User: My starting design is an antibody Fv against a helix-turn-helix domain-containing protein from Phascolarctobacterium.

Target: MRLAEYVYNYRKEHGLSMQAFGDMCGLSRAYISILEKGINPTTGKPFVPAIETLKKIADATNSDIDTLLKIIDGTEHVKLNVTPTLSPTAEPLTHHELQHIKKYRQLDADGRERVDAMLDIEFAQIQRKNDDAQKEEVSCVG

Starting design: VH: QITLKESGPTLVKPTQTLTLTCTFSGFSLATSDDGASWIRQPPGKALEWLASIQSEDEKEYNPSLKSRLTVTKDTSKNQVVLTMTNMDPVDTATYYCARLEDDNLRYWGQGTLVTVSS VL: DIQMTQSPSSLSTSVGDRVTITCRASQDIYYYFAWYQQKPGKAPKLLIYDATHLQSGVASRFSGSGSGTDFTFTISSLQPEDVATYFCQQRYLLPSTFGQGTKLEIK

In silico complex, binder last:
């Protein structure tokens, strides 16, 4: 479920205007409007919520950040704590992908080299399988 | 009852500035969270959104017309004002104001025809 | 700008008939979509907001369906007072844009 859908559904279920919901979250009406669209309506750029925003929304909806992240996991991206190198037109990272990047950054040079080698091997196998049907995750069971 | 009424000149010469006023009756802009939008309709053509205002800090303009448009809200007069510079005959249209409620155009004024001609 | 394409451009049918009008957006606009009725010499009247929600005070014979790019407006049983032009609107991206309209007449 998208964060935009979560917020819209909650507001409509509880008969809340954007202003009323914004007041509950400590966010402006304008911010709620953009958040519900998931996109800046002027620029057409994806809106990527900060983790603090997710916490405010979770608190306002009688939930917590971990529960909210599970609901929106795989469909929503969270701001990275680094300068992004991704294209603005690329799909933003999922929560799962962010956790993967965080682990990668903590590796030493040898560890990164080994992970890169494994990724290249698995990616080459997926390229062959794309003609035949299956994509596999990076092999790290949690 | 809540009503909106557009007022201003009905005939404007090319290059002049158009000023239209939307007057609200039946509620107070000072105590409402609601905004307003300006929309125009050239004769026989589709509606075209021009500008919206929620507050003096929350305004939106049609990007193709942004350099020519200013929208303001005067809560003491219960009015929203649109200014459009450098009028041209292609700007001939019926101009509507509408009340924004939760980003929807719920109530519309009757409209005012503005003709731009020498 | 997001183009809104209505179909048909005009429609003539009988009192009591089911009427269907469609609108297609040139890109995904989710549910940021509305239907309006405009009678000659009058301002548009909001009928359906957020693609599927009936505006307060609007007759229950009117309905809207769809999301994303394809939207449908339905009158379950046409009445004489429904003769009008019907417009769709997106409010997802600036500028907000409208369809060219569908003129509905009675045979």
């Amino acid at each position: 479920m998208r964060l935009a859908e979560y917020v819209y559904n909650y507001r409509k279920e509880h008969g809340l205007s954007m202003q009323a919901f914004g007041d509950m979250c400590g966010l402006s009406r304008a911010y709620i409007s953009i958040l519900e669209k998931g996109i800046n309506p002027t620029t057409g750029k994806p809106f990527v919520p900060a983790i603090e925003t997710l916490k405010k929304i979770a608190d306002a909806t009688n939930s917590d950040i971990d529960t909210l992240l599970k609901i929106i996991d795989g469909t929503e991206h969270v701001k990275l704590n680094v300068t992004p190198t991704l294209s603005p037109t690329a799909e933003p990272l999922t929560h799962h992908e962010l956790q993967h990047i965080k682990k990668y950054r903590q590796l030493d040079a040898d560890g990164r080299e080994r992970v890169d080698a494994m990724l290249d091997i698995e990616f080459a196998q997926i390229q062959r399988k794309n003609d035949d049907a299956q994509k596999e995750e990076v092999s790290c069971v949690g | 009852q809540i009503t909106l009424k557009e007022s201003g000149p009905t005939l404007v010469k090319p290059t002049q500035t158009l000023t239209l006023t939307c007057t609200f009756s039946g509620f107070s802009l000072a105590t409402s969270d609601d905004g307003a939008s300006w929309i125009r309709q050239p004769p026989g053509k589709a509606l075209e959104w021009l500008a919206s205002i929620q507050s003096e800090d929350e305004k939106e303009y049609n990007p193709s017309l942004k350099s020519r448009l200013t929208v303001t809200k005067d809560t003491s007069k219960n009015q929203v004002v649109l200014t459009m510079t450098n009028m041209d005959p292609v700007d001939t249209a019926t101009y509507y104001c509408a009340r924004l409620e939760d980003d929807n155009l719920r109530y519309w004024g009757q409209g005012t025809l503005v003709t731009v001609s020498s | 700008d997001i183009q809104m394409t209505q179909s048909p451009s005009s429609l003539s049918t009988s009192v009591g008939d089911r009427v269907t009008i469609t609108c297609r957006a040139s890109q995904d606009i989710y549910y940021y979509f509305a239907w309006y009725q405009q009678k000659p010499g009058k301002a548009p009247k909001l009928l359906i907001y957020d693609a599927t929600h009936l505006q307060s005070g609007v007759a229950s014979r009117f309905s809207g369906s769809g999301s994303g790019t394809d939207f449908t407006f339905t009158i379950s049983s046409l009445q004489p007072e429904d003769v009008a032009t019907y417009f769709c609107q997106q409010r997802y991206l600036l500028p907000s844009t409208f369809g060219q309209g569908t003129k509905l007449e009675i045979k």

How does it sit?

Expert: With each chain numbered sequentially, acidic heavy-chain (HC) loops meet target Arg11, Lys12 and Arg29. The light chain (LC) covers target Tyr8, Glu36 and Lys37, plus the loop bearing Ile39 and Pro41. All structures and outcomes here are computed rather than measured, so real binding may differ.

User: LC Leu93 rests against target Ile39 and Pro41. Sort LC p.Leu93Val by prediction: stronger binder, weaker binder, or no change.

Expert: No predicted change, so the starting design remains the current lead. Valine keeps target Ile39 but loses Pro41, and LC Tyr92 loses its backbone hydrogen bond to target Lys37. Leucine's extra reach seems dispensable.

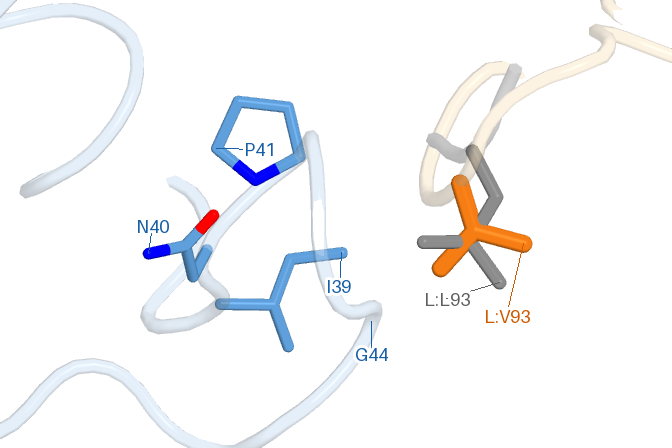
LC p.Leu93Val is shown near target Ile39 and Pro41, with the old side chain gray, the new one orange and target residues blue. These views use one predicted model apiece and draw its polar contacts as dashes; only those that persist from model to model count as bonds in the text.

User: At that same loop contact, is LC p.Leu93Gln predicted to be stronger or weaker?

Expert: Neither; about equal in the model, so leucine stays. Glutamine only grazes target Ile39, Pro41, Thr43 and Gly44, suggesting that hydrophobic packing here adds little.

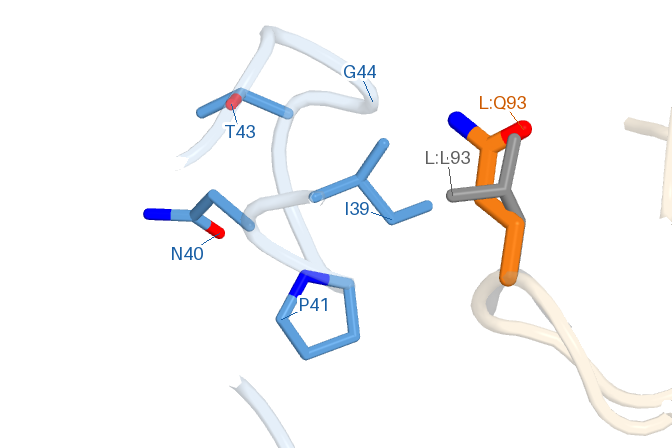
LC p.Leu93Gln is shown with target Ile39, Pro41, Thr43 and Gly44.

User: HC Asp102, in CDR-H3, forms salt bridges with target Arg11 and Lys12. If we make HC p.Asp102Tyr, do we lose affinity?

Expert: Yes, predicted affinity falls sharply, and the replacement is dropped. The design cannot be placed reliably, so its contacts are unknown. Losing the charge, adding bulk, or both may be responsible.

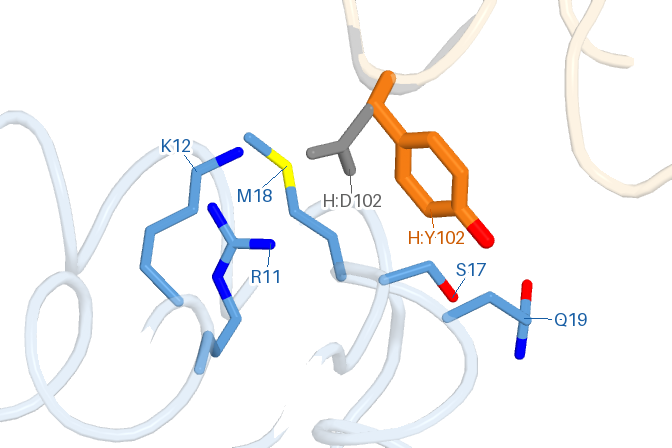
HC p.Asp102Tyr is overlaid on the earlier pose near target Arg11, Lys12 and Met18.

User: LC Tyr31, in CDR-L1, lies against target Tyr8. Where does LC p.Tyr31Arg belong: stronger, weaker, or unchanged?

Expert: Stronger by prediction, and it becomes the current lead. Arginine still lies against target Tyr8, while HC Asp102 gains contact with target Ser17 and loses its salt bridge to Lys12. These shifts don't clearly explain the gain.

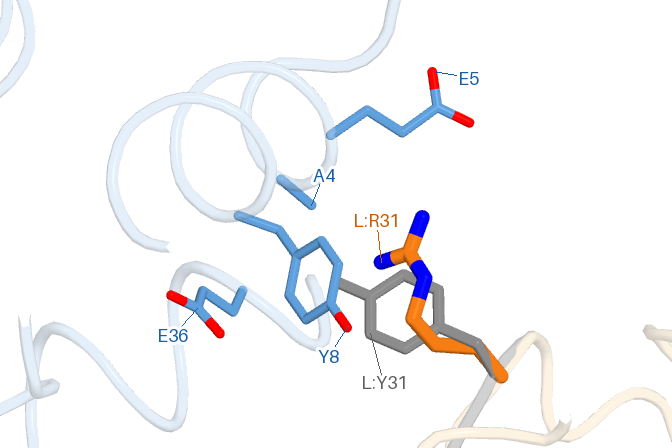
LC p.Tyr31Arg is shown with target Glu5, Tyr8 and Glu36.

User: HC Asp102 now pairs with target Arg11, touches Ser17 and Met18, and hydrogen-bonds to the Met18 backbone. Is binding stronger or weaker with HC p.Asp102Trp?

Expert: Much weaker, the model predicts, so aspartate stays. Again no trustworthy pose emerges. Both aromatic replacements suggest that this site suits a small acid able to pair with arginine and accept a backbone hydrogen bond.

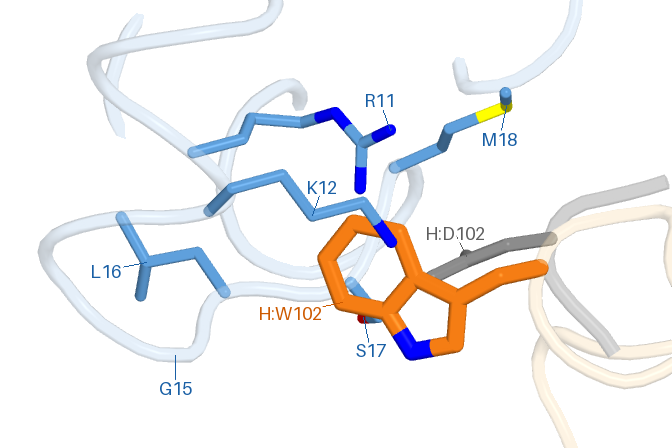
HC p.Asp102Trp is overlaid on the earlier pose near target Arg11, Ser17 and Met18.

User: HC Gln54, in CDR-H2, leans on target Arg29. Does HC p.Gln54Asp cost affinity?

Expert: No, we gain predicted affinity, and this design, retaining LC Arg31, becomes the current lead. Aspartate keeps the contact and forms a salt bridge with target Arg29, while HC Glu58 loses its own. HC Ser55 and Glu56 gain hydrogen bonds to target Gln19, and HC Asp33 meets target Ser17. Relocating the charge pair may seat the whole loop better.

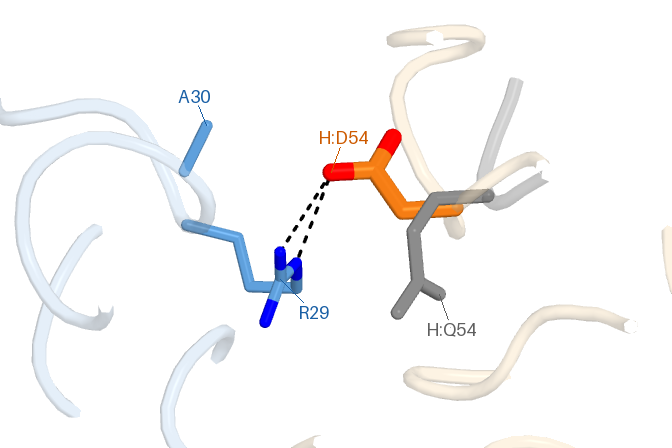
HC p.Gln54Asp is shown beside target Arg29 and Ala30.

User: LC Leu94 touches target Pro41, and their backbones share a hydrogen bond. Is LC p.Leu94Ile stronger, weaker, or unchanged?

Expert: Unchanged in predicted binding, so it isn't kept. Isoleucine preserves the packing and the bond, as seems reasonable for a similar hydrophobic residue.

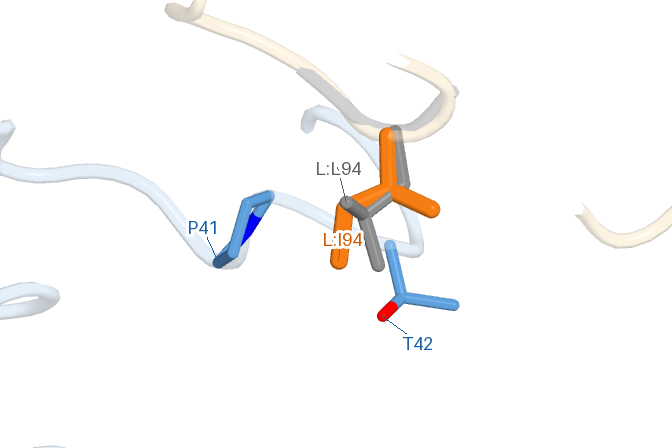
LC p.Leu94Ile is shown near target Pro41 and Thr42, with the old binder overlaid on the new pose.

User: LC His53, in CDR-L2, just brushes target Tyr8. Pick a word for LC p.His53Phe: stronger or weaker?

Expert: Neither; computed binding is about equal, and histidine stays. Phenylalanine also only skims target Tyr8, probably too peripheral to matter.

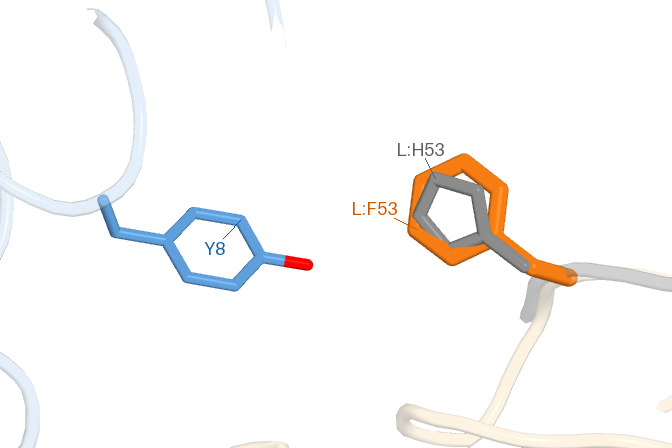
LC p.His53Phe is shown beside target Tyr8.

User: Nearby, LC Asp50 touches and hydrogen-bonds to target Tyr8 and forms a salt bridge with Lys12. If we make LC p.Asp50Trp, do we lose affinity?

Expert: Yes, expected affinity falls, so aspartate stays. Tryptophan touches target Tyr8 but makes neither polar interaction. LC Arg31 also leaves that tyrosine, and LC Tyr92 loses its backbone bond to target Lys37. The large ring probably sacrifices polar pairing and disturbs its neighbours.

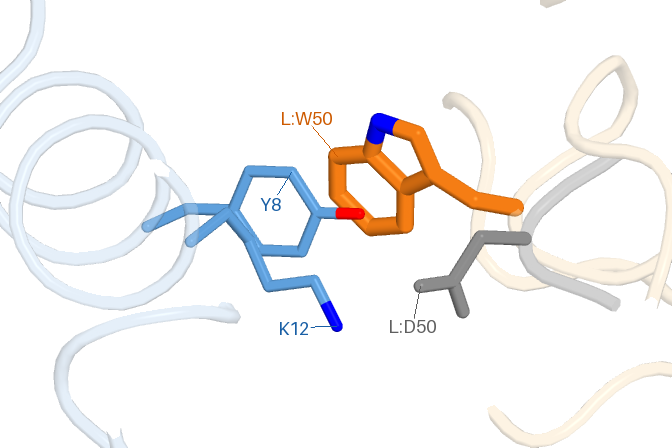
LC p.Asp50Trp is shown with target Tyr8 and Lys12.

User: Back at LC Leu94, against target Pro41, which bin fits LC p.Leu94Tyr: stronger, weaker, or no change?

Expert: No change is predicted, and the current lead stands. Tyrosine keeps the packing and backbone bond, as isoleucine does. A main-chain interaction likely explains this tolerance.

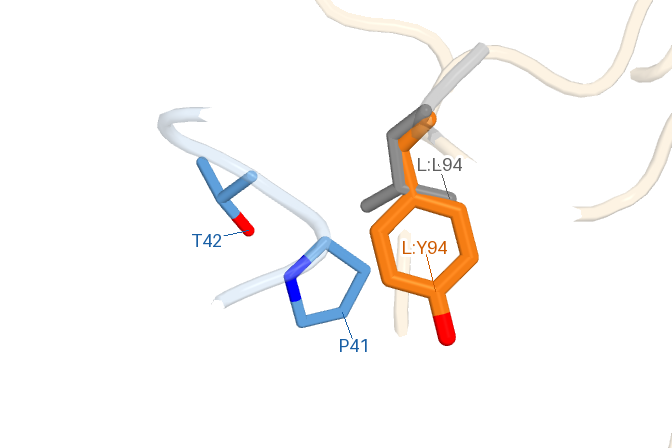
LC p.Leu94Tyr is shown near target Pro41 and Thr42.

User: LC Leu93 still rests on target Ile39 and Pro41. On the current lead, is LC p.Leu93Gln stronger or weaker?

Expert: Neither; modelled binding is again about equal, and leucine remains. Glutamine now meets target Gly44 instead, and LC Tyr92 loses its backbone bond to target Lys37. The position appears permissive in either background.

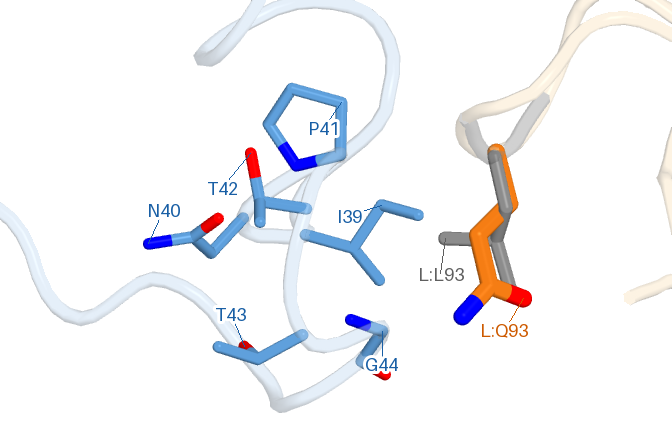
LC p.Leu93Gln is shown with target Ile39, Pro41 and Gly44.

User: LC Tyr49, in the framework, scarcely reaches target Lys12. Do we lose affinity with LC p.Tyr49Trp?

Expert: No, predicted affinity is kept, though the replacement isn't carried forward. The larger ring settles against target Lys12, apparently adding little.

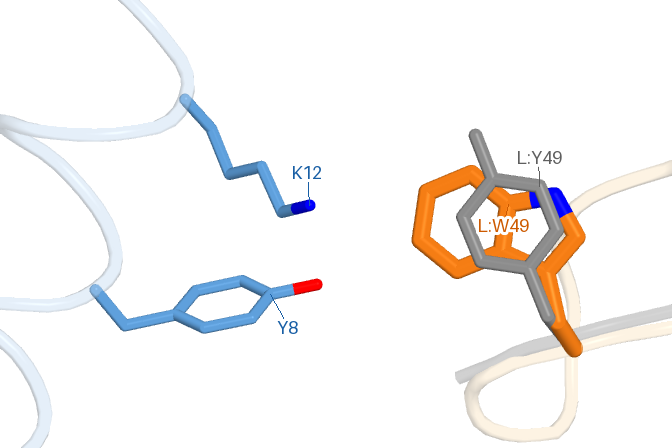
LC p.Tyr49Trp is shown beside target Tyr8 and Lys12.

User: HC Ser55, in CDR-H2, hydrogen-bonds to target Gln19. Sort HC p.Ser55Asp: stronger, weaker, or no change.

Expert: A far weaker predicted binder, so serine stays. Aspartate touches target Gln19 without the hydrogen bond, and HC Glu56 gains contact with target Arg29. Losing the hydroxyl may hurt, as may crowding negative charge between HC Asp54 and Glu56.

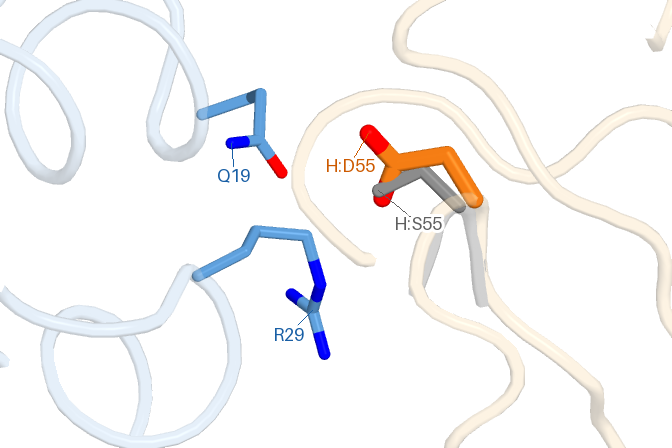
HC p.Ser55Asp is shown near target Gln19 and Arg29, with the old binder overlaid on the new pose.

User: LC Tyr32, in CDR-L1, hydrogen-bonds to the backbone of target Glu36 and lies against Lys37. Is LC p.Tyr32His stronger or weaker?

Expert: Stronger in the prediction, making it the current lead. Histidine preserves those interactions. LC Arg91 no longer holds its positive charge near target Lys37, although LC Tyr92 loses its backbone bond there. The smaller ring may allow a fit with less repulsion.

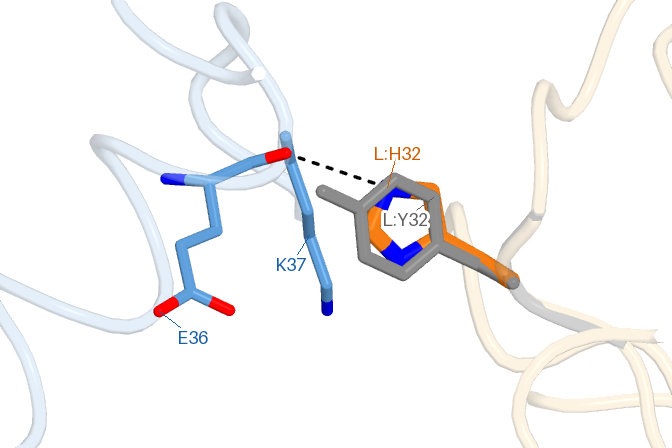
LC p.Tyr32His is shown near target Glu36 and Lys37, with the old binder overlaid on the new pose.

User: Which design is best overall?

Expert: The one combining LC p.Tyr31Arg, HC p.Gln54Asp and LC p.Tyr32His. It is predicted to bind far better than the start, with a confidently modelled interface.

Final design: VH: QITLKESGPTLVKPTQTLTLTCTFSGFSLATSDDGASWIRQPPGKALEWLASIDSEDEKEYNPSLKSRLTVTKDTSKNQVVLTMTNMDPVDTATYYCARLEDDNLRYWGQGTLVTVSS VL: DIQMTQSPSSLSTSVGDRVTITCRASQDIYRHFAWYQQKPGKAPKLLIYDATHLQSGVASRFSGSGSGTDFTFTISSLQPEDVATYFCQQRYLLPSTFGQGTKLEIK

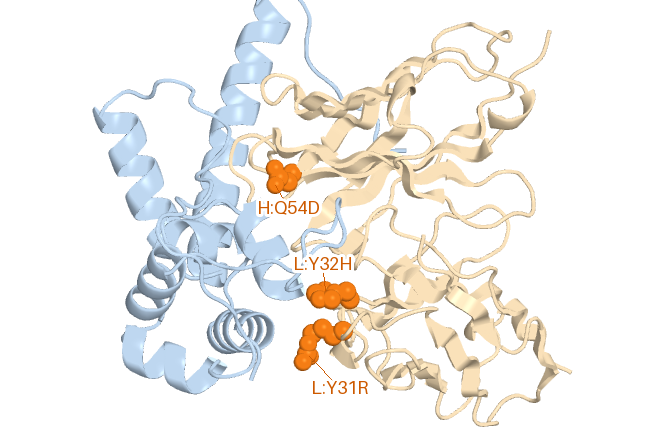
The final complex shows the target in pale blue, the binder in pale orange and the replaced side chains as orange spheres.

User: What does this target want from a binder?

Expert: The predictions favor small acids at HC 102 and HC 54, facing target Arg11 and Arg29, and at LC 50, facing target Tyr8. They also favor serine at HC 55 for hydrogen bonding to target Gln19, and arginine at LC 31 and histidine at LC 32 over tyrosine. HC Asp103 pairs with target Arg29 too, but its importance is untested.

LC 49, 53, 93 and 94 tolerate the replacements tried without benefit. The predictions argue against bulky aromatics at HC 102 or LC 50, and against another acid at HC 55.